# Shaping a minibinder against a Pseudomonas TIGR02444 family protein

The starting design is a helical minibinder of 90 residues that lays its first helix across a mostly helical surface of the target, a TIGR02444 family protein from Pseudomonas. All structures and binding outcomes here are computed predictions, and none comes from an assay.

Target sequence: MNELQQVEAGVMLRRFAEGVYEQPGVEPLLLDLQDNHGCDVLLLLYACWLGQRREAASFSRWEAIVDWHWPWQAQVVTPLRTARRFLKGREDSADLYVKVKGCELEAELLQLERLASHDRGEALDIRRDDSVEEQLAACCDAQGIELSAALRGRLDRLAVLAAPL

Starting design: DRLAARNRAMLQTRVDNLLDTADDRISELRARLRRDGDDSEDADEIRAEIARLRAQEGRLEALRAIIDSADPEQLAELYAGEAVFRAALR

This is the structural model for those sequences.
């Protein structure tokens, strides 16, 4: 895939994720997965993307994605989030709060665009027989998250809500 | 070494997310008090919930400090367990 096709894939993935967040019920479910199960929401959205495209990612492919992703989370997103939390509710810095919140969101969306280019750069065996549910489970497994019945039920619900209308 | 850095970052992210959830809920409850007034039917319950959430934030910040200074073995134990998060969220 050439550079133009890589840019297009990144933009499409970003727009897909934005569209999923707009679906009723998705944001509270993602918060529940994040807070009560420790899931990385960006990686869950990518799993939805792969599964809807009927792309199968192996465990080793998911491990490589997780290993690539966490430094961005730790070095860019987390510091911005910490700053945003400190600034929240301080009337003398309300404009700065808004700007930092915007940077945090952009950092998350940019990482999603970068993920489309990064993951594609490896020679991976892609199969078109996996479901969204299977990719979500593989994603959580690679993050080191135990797949309880409660978690599986929530992932199945996410797969339904993330489907195009 | 690489695993320890990953475990720390993921644990830190999880605690920060939980702190954000508590902060957002406190902000919502404070807005209700302002709208409804200090003598509203629910005011005492709202203040009690705010106090509970602030205690929860205190426990989460203590957990964050432990994660920040943990060595690789401690990080692996924290990452594998749910008990510390369950205790902090009480």
């Amino acid at each position: 895939m050439n550079e133009l096709q890589q840019v297009e894939a990144g933009v499409m993935l970003r727009r897909f994720a934005e569209g999923v967040y707009e679906q009723p019920g998705v944001e509270p479910l993602l918060l529940d997965l994040q807070d009560n199960h420790g899931c990385d929401v960006l990686l869950l959205l990518y799993a939805c993307w792969l599964g809807q495209r009927r792309e199968a990612a192996s465990f080793s492919r998911w491990e490589a994605i997780v290993d690539w992703h966490w430094p961005w989370q730790a070095q860019v997103v987390t510091p911005l989030r910490t700053a945003r939390r400190f600034l929240k509710g301080r009337e003398d810095s309300a404009d700065l709060y808004v700007k930092v919140k915007g940077c945090e969101l952009e950092a998350e969306l940019l990482q999603l665009e970068r993920l489309a280019s990064h993951d594609r750069g490896e020679a991976l065996d892609i199969r078109r027989d996996d479901s969204v549910e299977e990719q979500l489970a593989a994603c959580c497994d690679a993050q080191g998250i135990e797949l309880s019945a409660a978690l599986r039920g929530r992932l199945d619900r996410l797969a339904v809500l993330a489907a195009p209308l | 070494d690489r695993l320890a850095a990953r475990n720390r970052a993921m644990l830190q992210t999880r605690v920060d997310n939980l702190l954000d959830t508590a902060d957002d809920r406190i902000s919502e409850l404070r807005a209700r008090l302002r709208r409804d007034g200090d003598d509203s039917e629910d005011a005492d319950e709202i203040r009690a919930e705010i106090a509970r959430l602030r205690a929860q934030e205190g426990r989460l910040e203590a957990l964050r400090a432990i994660i920040d200074s943990a060595d690789p073995e401690q990080l692996a134990e924290l990452y594998a367990g749910e008990a510390v998060f369950r205790a902090a969220l009480r």

Early in helix 1, binder A5, R6 and A9 rest against target W70. In the middle, binder T13, N17 and T21 form hydrogen bonds with the target. Farther along, binder D20, D23 and D24 make salt bridges to a basic patch of target R81, R84, R85 and K88. From helix 3, binder Y79 reaches the backbone of target Q143.

Each mutant is made from the current lead, the best design so far, and compared with it. Mutations always belong to the binder.

## Helix 1 and its neighbours

Problem: What do L18M in helix 1 and E57R in helix 2 do together?

Solution: Predicted affinity falls, and the starting design stays. Binder L18 rests on target D35, while binder E57 grazes target R85. The mutant has no reliable pose; arginine might repel R85, but neither mutation can be singled out.

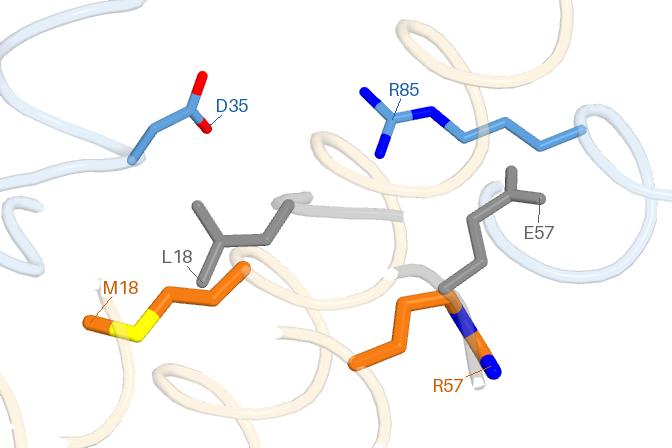
L18M and E57R beside target D35 and R85, with old side chains gray, new ones orange and target residues blue. Dashes in these pictures mark polar contacts in a single prediction; only those that persist from model to model count as bonds in the text.

Problem: How does pairing R14N with L19V, both in helix 1, turn out?

Solution: The pair is predicted to be damaging and is dropped. Binder R14 lies against target G38, and binder L19 against target R85. Shorter side chains may not reach them, though the mutant's placement is uncertain.

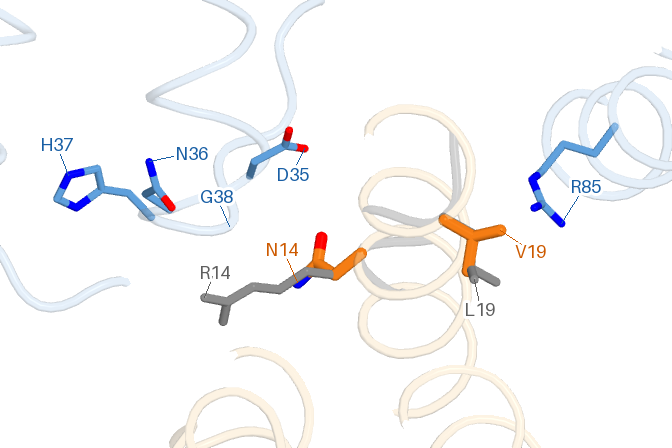
R14N and L19V, laid onto the earlier pose, with target D35, N36, H37, G38 and R85.

Problem: What follows from Q12L in helix 1?

Solution: Predicted affinity rises, and this mutant becomes the current lead. Neither glutamine nor leucine touches the target steadily, so contacts do not explain the gain. Leucine may help stabilize the helix.

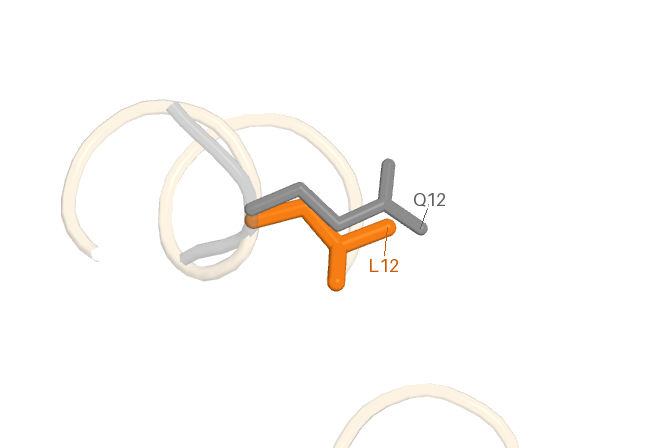
Q12L, with no target residue near enough to draw.

Problem: Does lengthening a helix 1 acid through D20E matter?

Solution: Predicted affinity falls sharply, so aspartate stays. Binder D20 forms salt bridges with target R81, R84 and R85, close to acidic target E104. The mutant cannot be placed reliably, suggesting that an extra methylene misaligns the charge within this cluster.

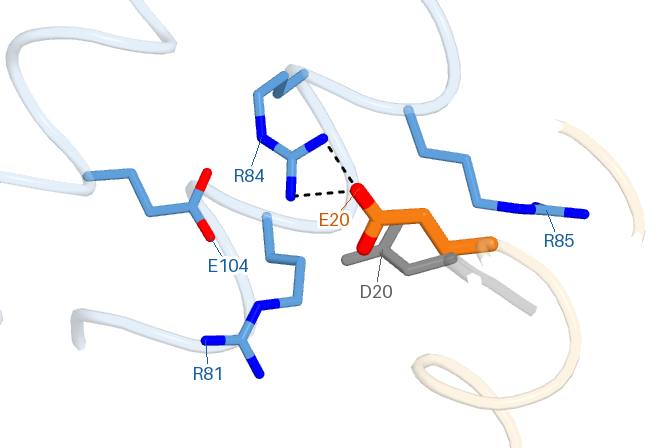
D20E among target R81, R84, R85 and E104.

Problem: What happens with R2K and R6H at the start of helix 1?

Solution: They are predicted to be very damaging and are discarded. Binder R2 only brushes target D67 and W70, whereas binder R6 pairs with D67, leans on W70 and hydrogen-bonds to the backbone of target A142. No dependable pose emerges. Short, mostly neutral histidine may not replace arginine, although R2K could contribute.

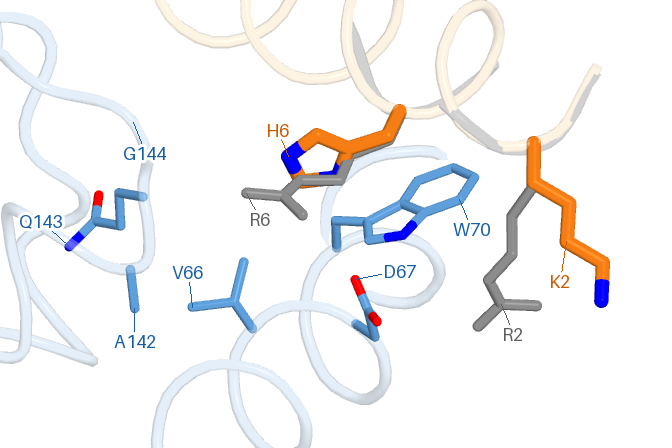
R6H and R2K, laid onto the earlier pose, with target V66, D67, W70, A142, Q143 and G144.

Problem: How do A5I and D23W, far apart on helix 1, fare?

Solution: Predicted affinity decreases greatly, and neither is kept. Binder A5 skims target W70, and in the current lead binder D23 pairs with target K88. The mutant's binding mode is unresolved; lost charge or added bulk could be responsible.

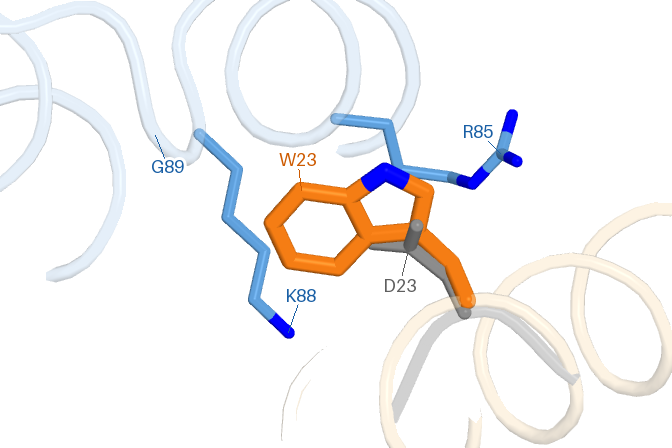
D23W, laid onto the earlier pose, near target R85, K88 and G89.

Problem: What does L19K do alone in helix 1?

Solution: It is predicted to be strongly damaging, so leucine remains. Binder L19 sits against target R85, and the lysine mutant finds no convincing pose. Together with the earlier mutant containing L19V, this suggests a preference for an uncharged side chain with leucine's reach.

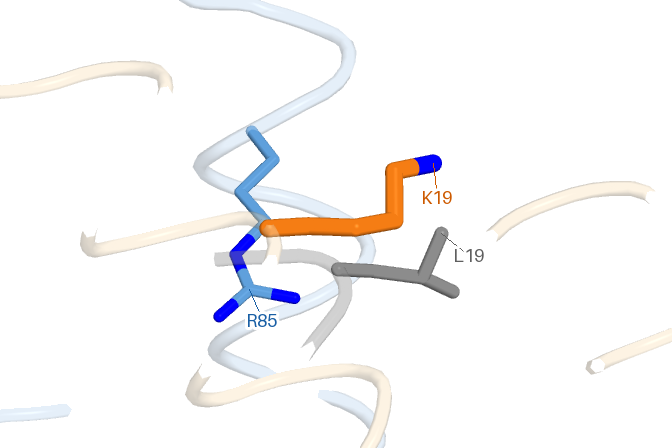
L19K next to target R85.

Problem: What comes of N17T in helix 1 with G58A in helix 2?

Solution: Predicted affinity falls steeply, and both are left behind. Binder N17 touches target Q34 and hydrogen-bonds to target R81, while binder G58 has no lasting contact. Threonine may miss that bond, but an uncertain pose and the second mutation leave the cause open.

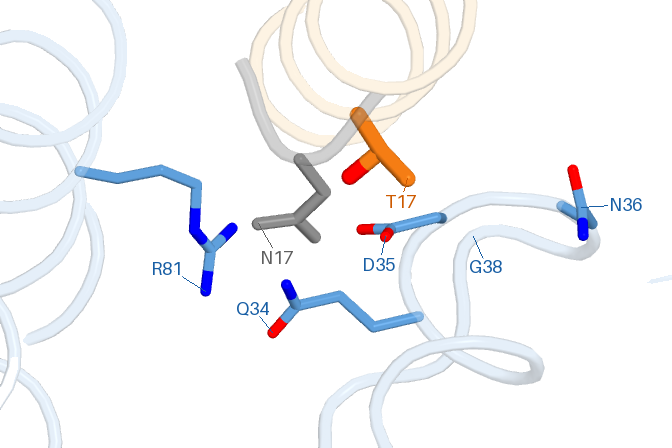
N17T with target Q34, D35, N36, G38 and R81.

Problem: How does helix 1 respond to L18I with S27D?

Solution: The pair is predicted to be advantageous and enters the current lead. Binder I18 rests on target D35 as leucine does, and binder D27 replaces a hydrogen bond to target K88 with a salt bridge. That charge pairing plausibly helps, though its effect is not isolated. The gain comes despite binder R6 losing its bond to target A142 and binder D20 losing salt bridges to target R81 and R85.

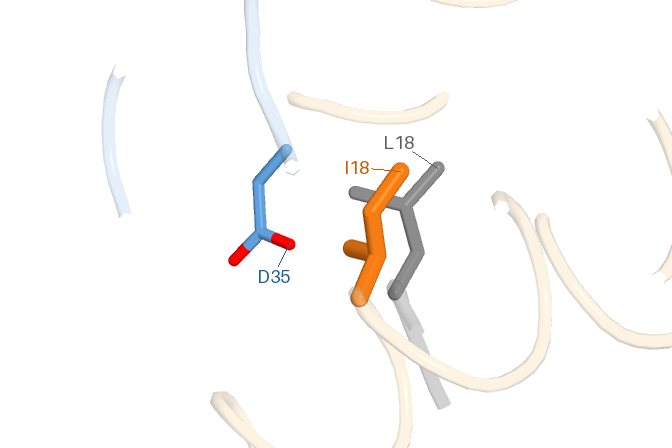
L18I beside target D35.

Problem: What is the effect of A5E early in helix 1?

Solution: It is predicted to be tolerated, with no clear gain, so alanine stays. Either side chain only grazes target W70. Binder R6 gains a salt bridge to target D67, without evident benefit.

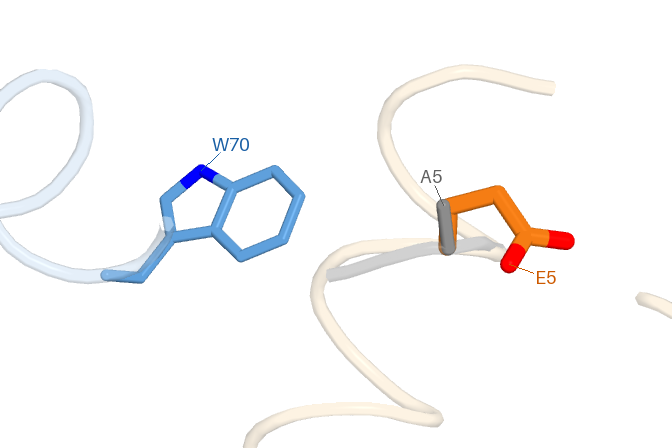
A5E near target W70.

## Around target G38 and G144

Problem: What does an aromatic ring bring to helix 1 in R14Y?

Solution: Predicted affinity decreases sharply, and arginine is retained. Binder R14 hydrogen-bonds to the backbone of target D35 and N36 and covers target G38. The mutant lacks a trustworthy pose, perhaps because tyrosine cannot reproduce arginine's spread of hydrogen-bond donors.

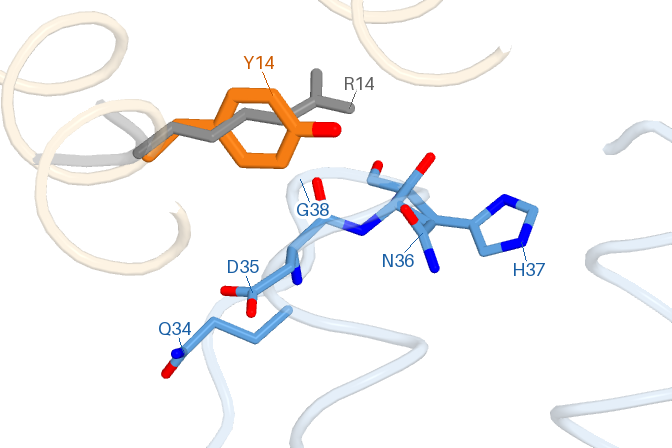
R14Y, laid onto the earlier pose, with target Q34, D35, N36, H37 and G38.

Problem: Does E82H in helix 4 make a difference?

Solution: It is predicted to be highly damaging and is rejected. Binder E82 makes only glancing contact with target N36 and H37, and the mutant cannot be placed with confidence. Such light contacts do not explain so large a loss.

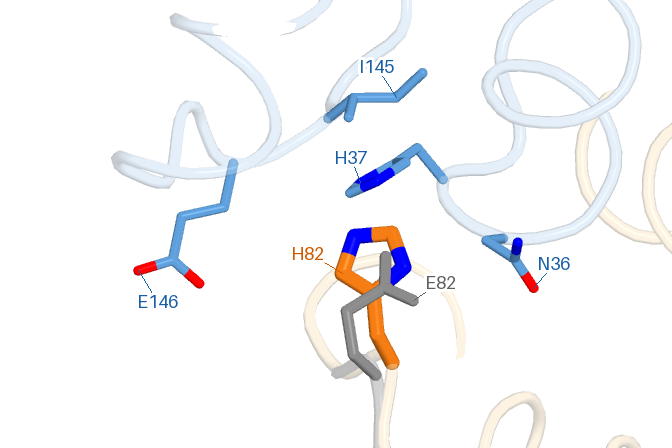
E82H near target N36, H37, I145 and E146.

Problem: How does Y79N in helix 3 compare?

Solution: Predicted affinity falls, so tyrosine stays. Binder Y79 bonds to the backbone of target Q143 and lies on target G144; asparagine, probably too short, holds neither contact. Elsewhere, binder M10 leaves target W70, while binder R6 regains its bond to target A142.

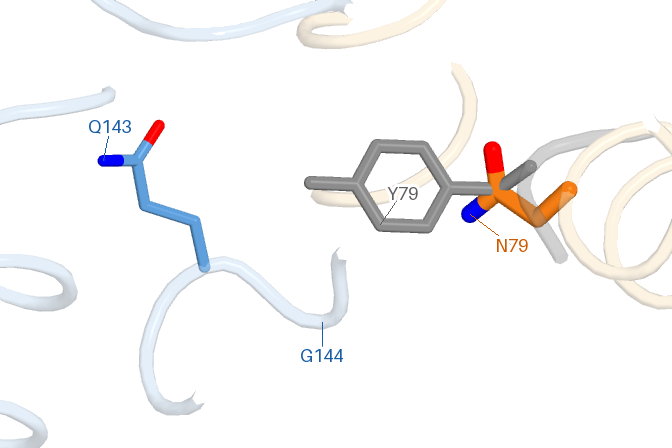
Y79N beside target Q143 and G144.

## Around target T78 to R85

Problem: What does shortening a helix 2 acid through E61D do?

Solution: Predicted affinity is essentially unchanged, and the current lead stands. Neither side chain engages the target steadily, and the charge is preserved.

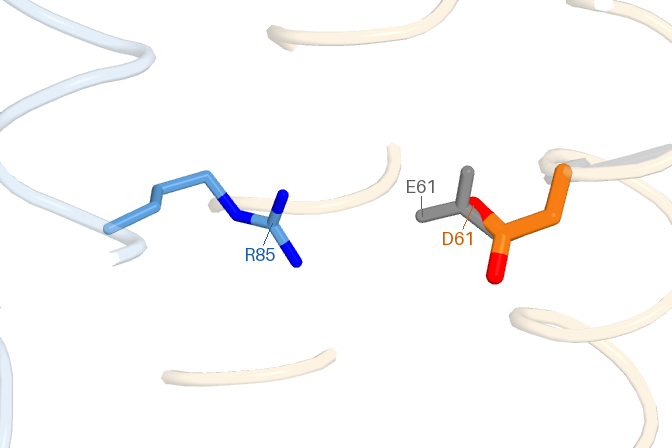
E61D with target R85.

Problem: What results from D16V in the middle of helix 1?

Solution: Predicted affinity increases greatly, making this mutant the current lead. Binder D16 hydrogen-bonds to target T82, whereas valine nestles against target T78 and R81. Threonine's methyl group and arginine's hydrocarbon stem offer nonpolar surface, and covering it may be worth more than the lost bond.

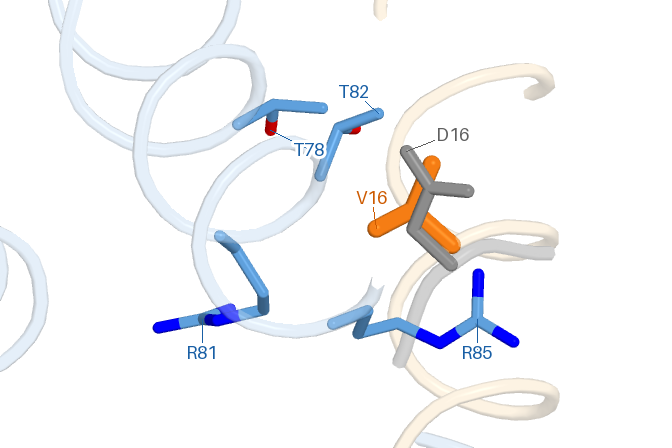
D16V among target T78, R81, T82 and R85.

## Along the contact face of helix 1

Problem: How do A9L and R14H act together?

Solution: They are predicted to be severely damaging and are not kept. Binder L9 adds target A74 to its contact with target W70. Binder H14 still touches target G38 but loses the backbone bonds to target D35 and N36. Binder F85 settles against that same stretch, while binder R2 loses its salt bridge to target D67 and binder Y79 its bond to target Q143. Losing R14 is a likely cause, given R14Y, but A9L may share the blame.

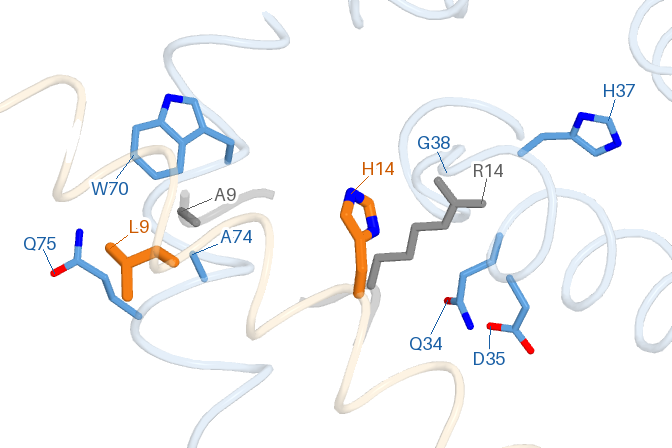
R14H and A9L with target Q34, D35, H37, G38, W70, A74 and Q75.

Problem: What changes with D27E, late in helix 1?

Solution: Predicted affinity holds about level, and aspartate stays. Glutamate keeps the salt bridge to target K88 and also lies against it. Lysine's flexibility may accommodate either length.

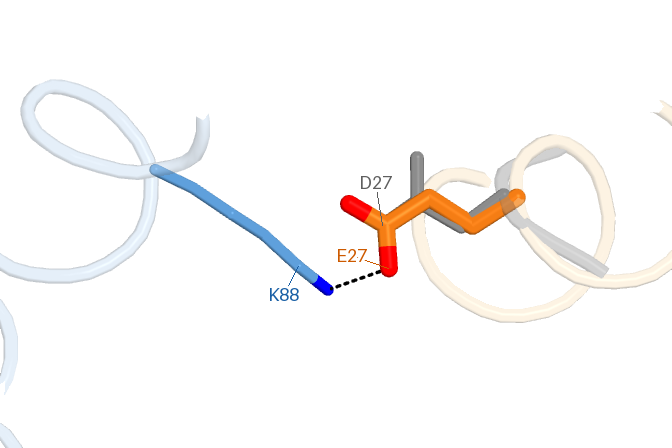
D27E beside target K88.

## What the target wants

The best design carries Q12L, D16V, L18I and S27D. Its predicted affinity is far above that of the start, and its interface is modelled with confidence.

Final design: DRLAARNRAMLLTRVVNILDTADDRIDELRARLRRDGDDSEDADEIRAEIARLRAQEGRLEALRAIIDSADPEQLAELYAGEAVFRAALR

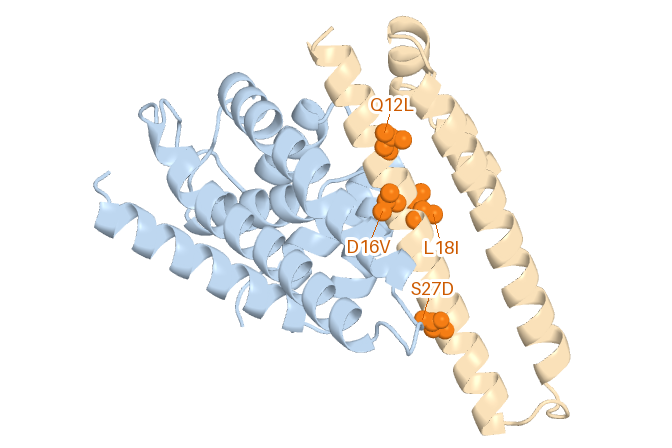
The final complex, with the target pale blue, the binder pale orange and side chains that differ from the start as orange spheres.

The predictions favor a binder whose first helix carries most of the interface. They favor valine at binder position 16 against target T78 and R81, leucine at 19 against target R85, and arginine at 14 to bond with the backbone of target D35 and N36. Acids suit the target's basic patch: binder position 20 prefers aspartate, while 27 accepts either acid. Binder Y79 supplies reach from helix 3, and keeping binder R6, N17 and D23 looks prudent, although that evidence comes from paired mutations.

The predictions argue against replacing binder R14, lengthening D20, putting lysine at 19 or shrinking Y79 to asparagine. They also favor binder L12 and E82, so a position with little target contact should not be assumed free to change.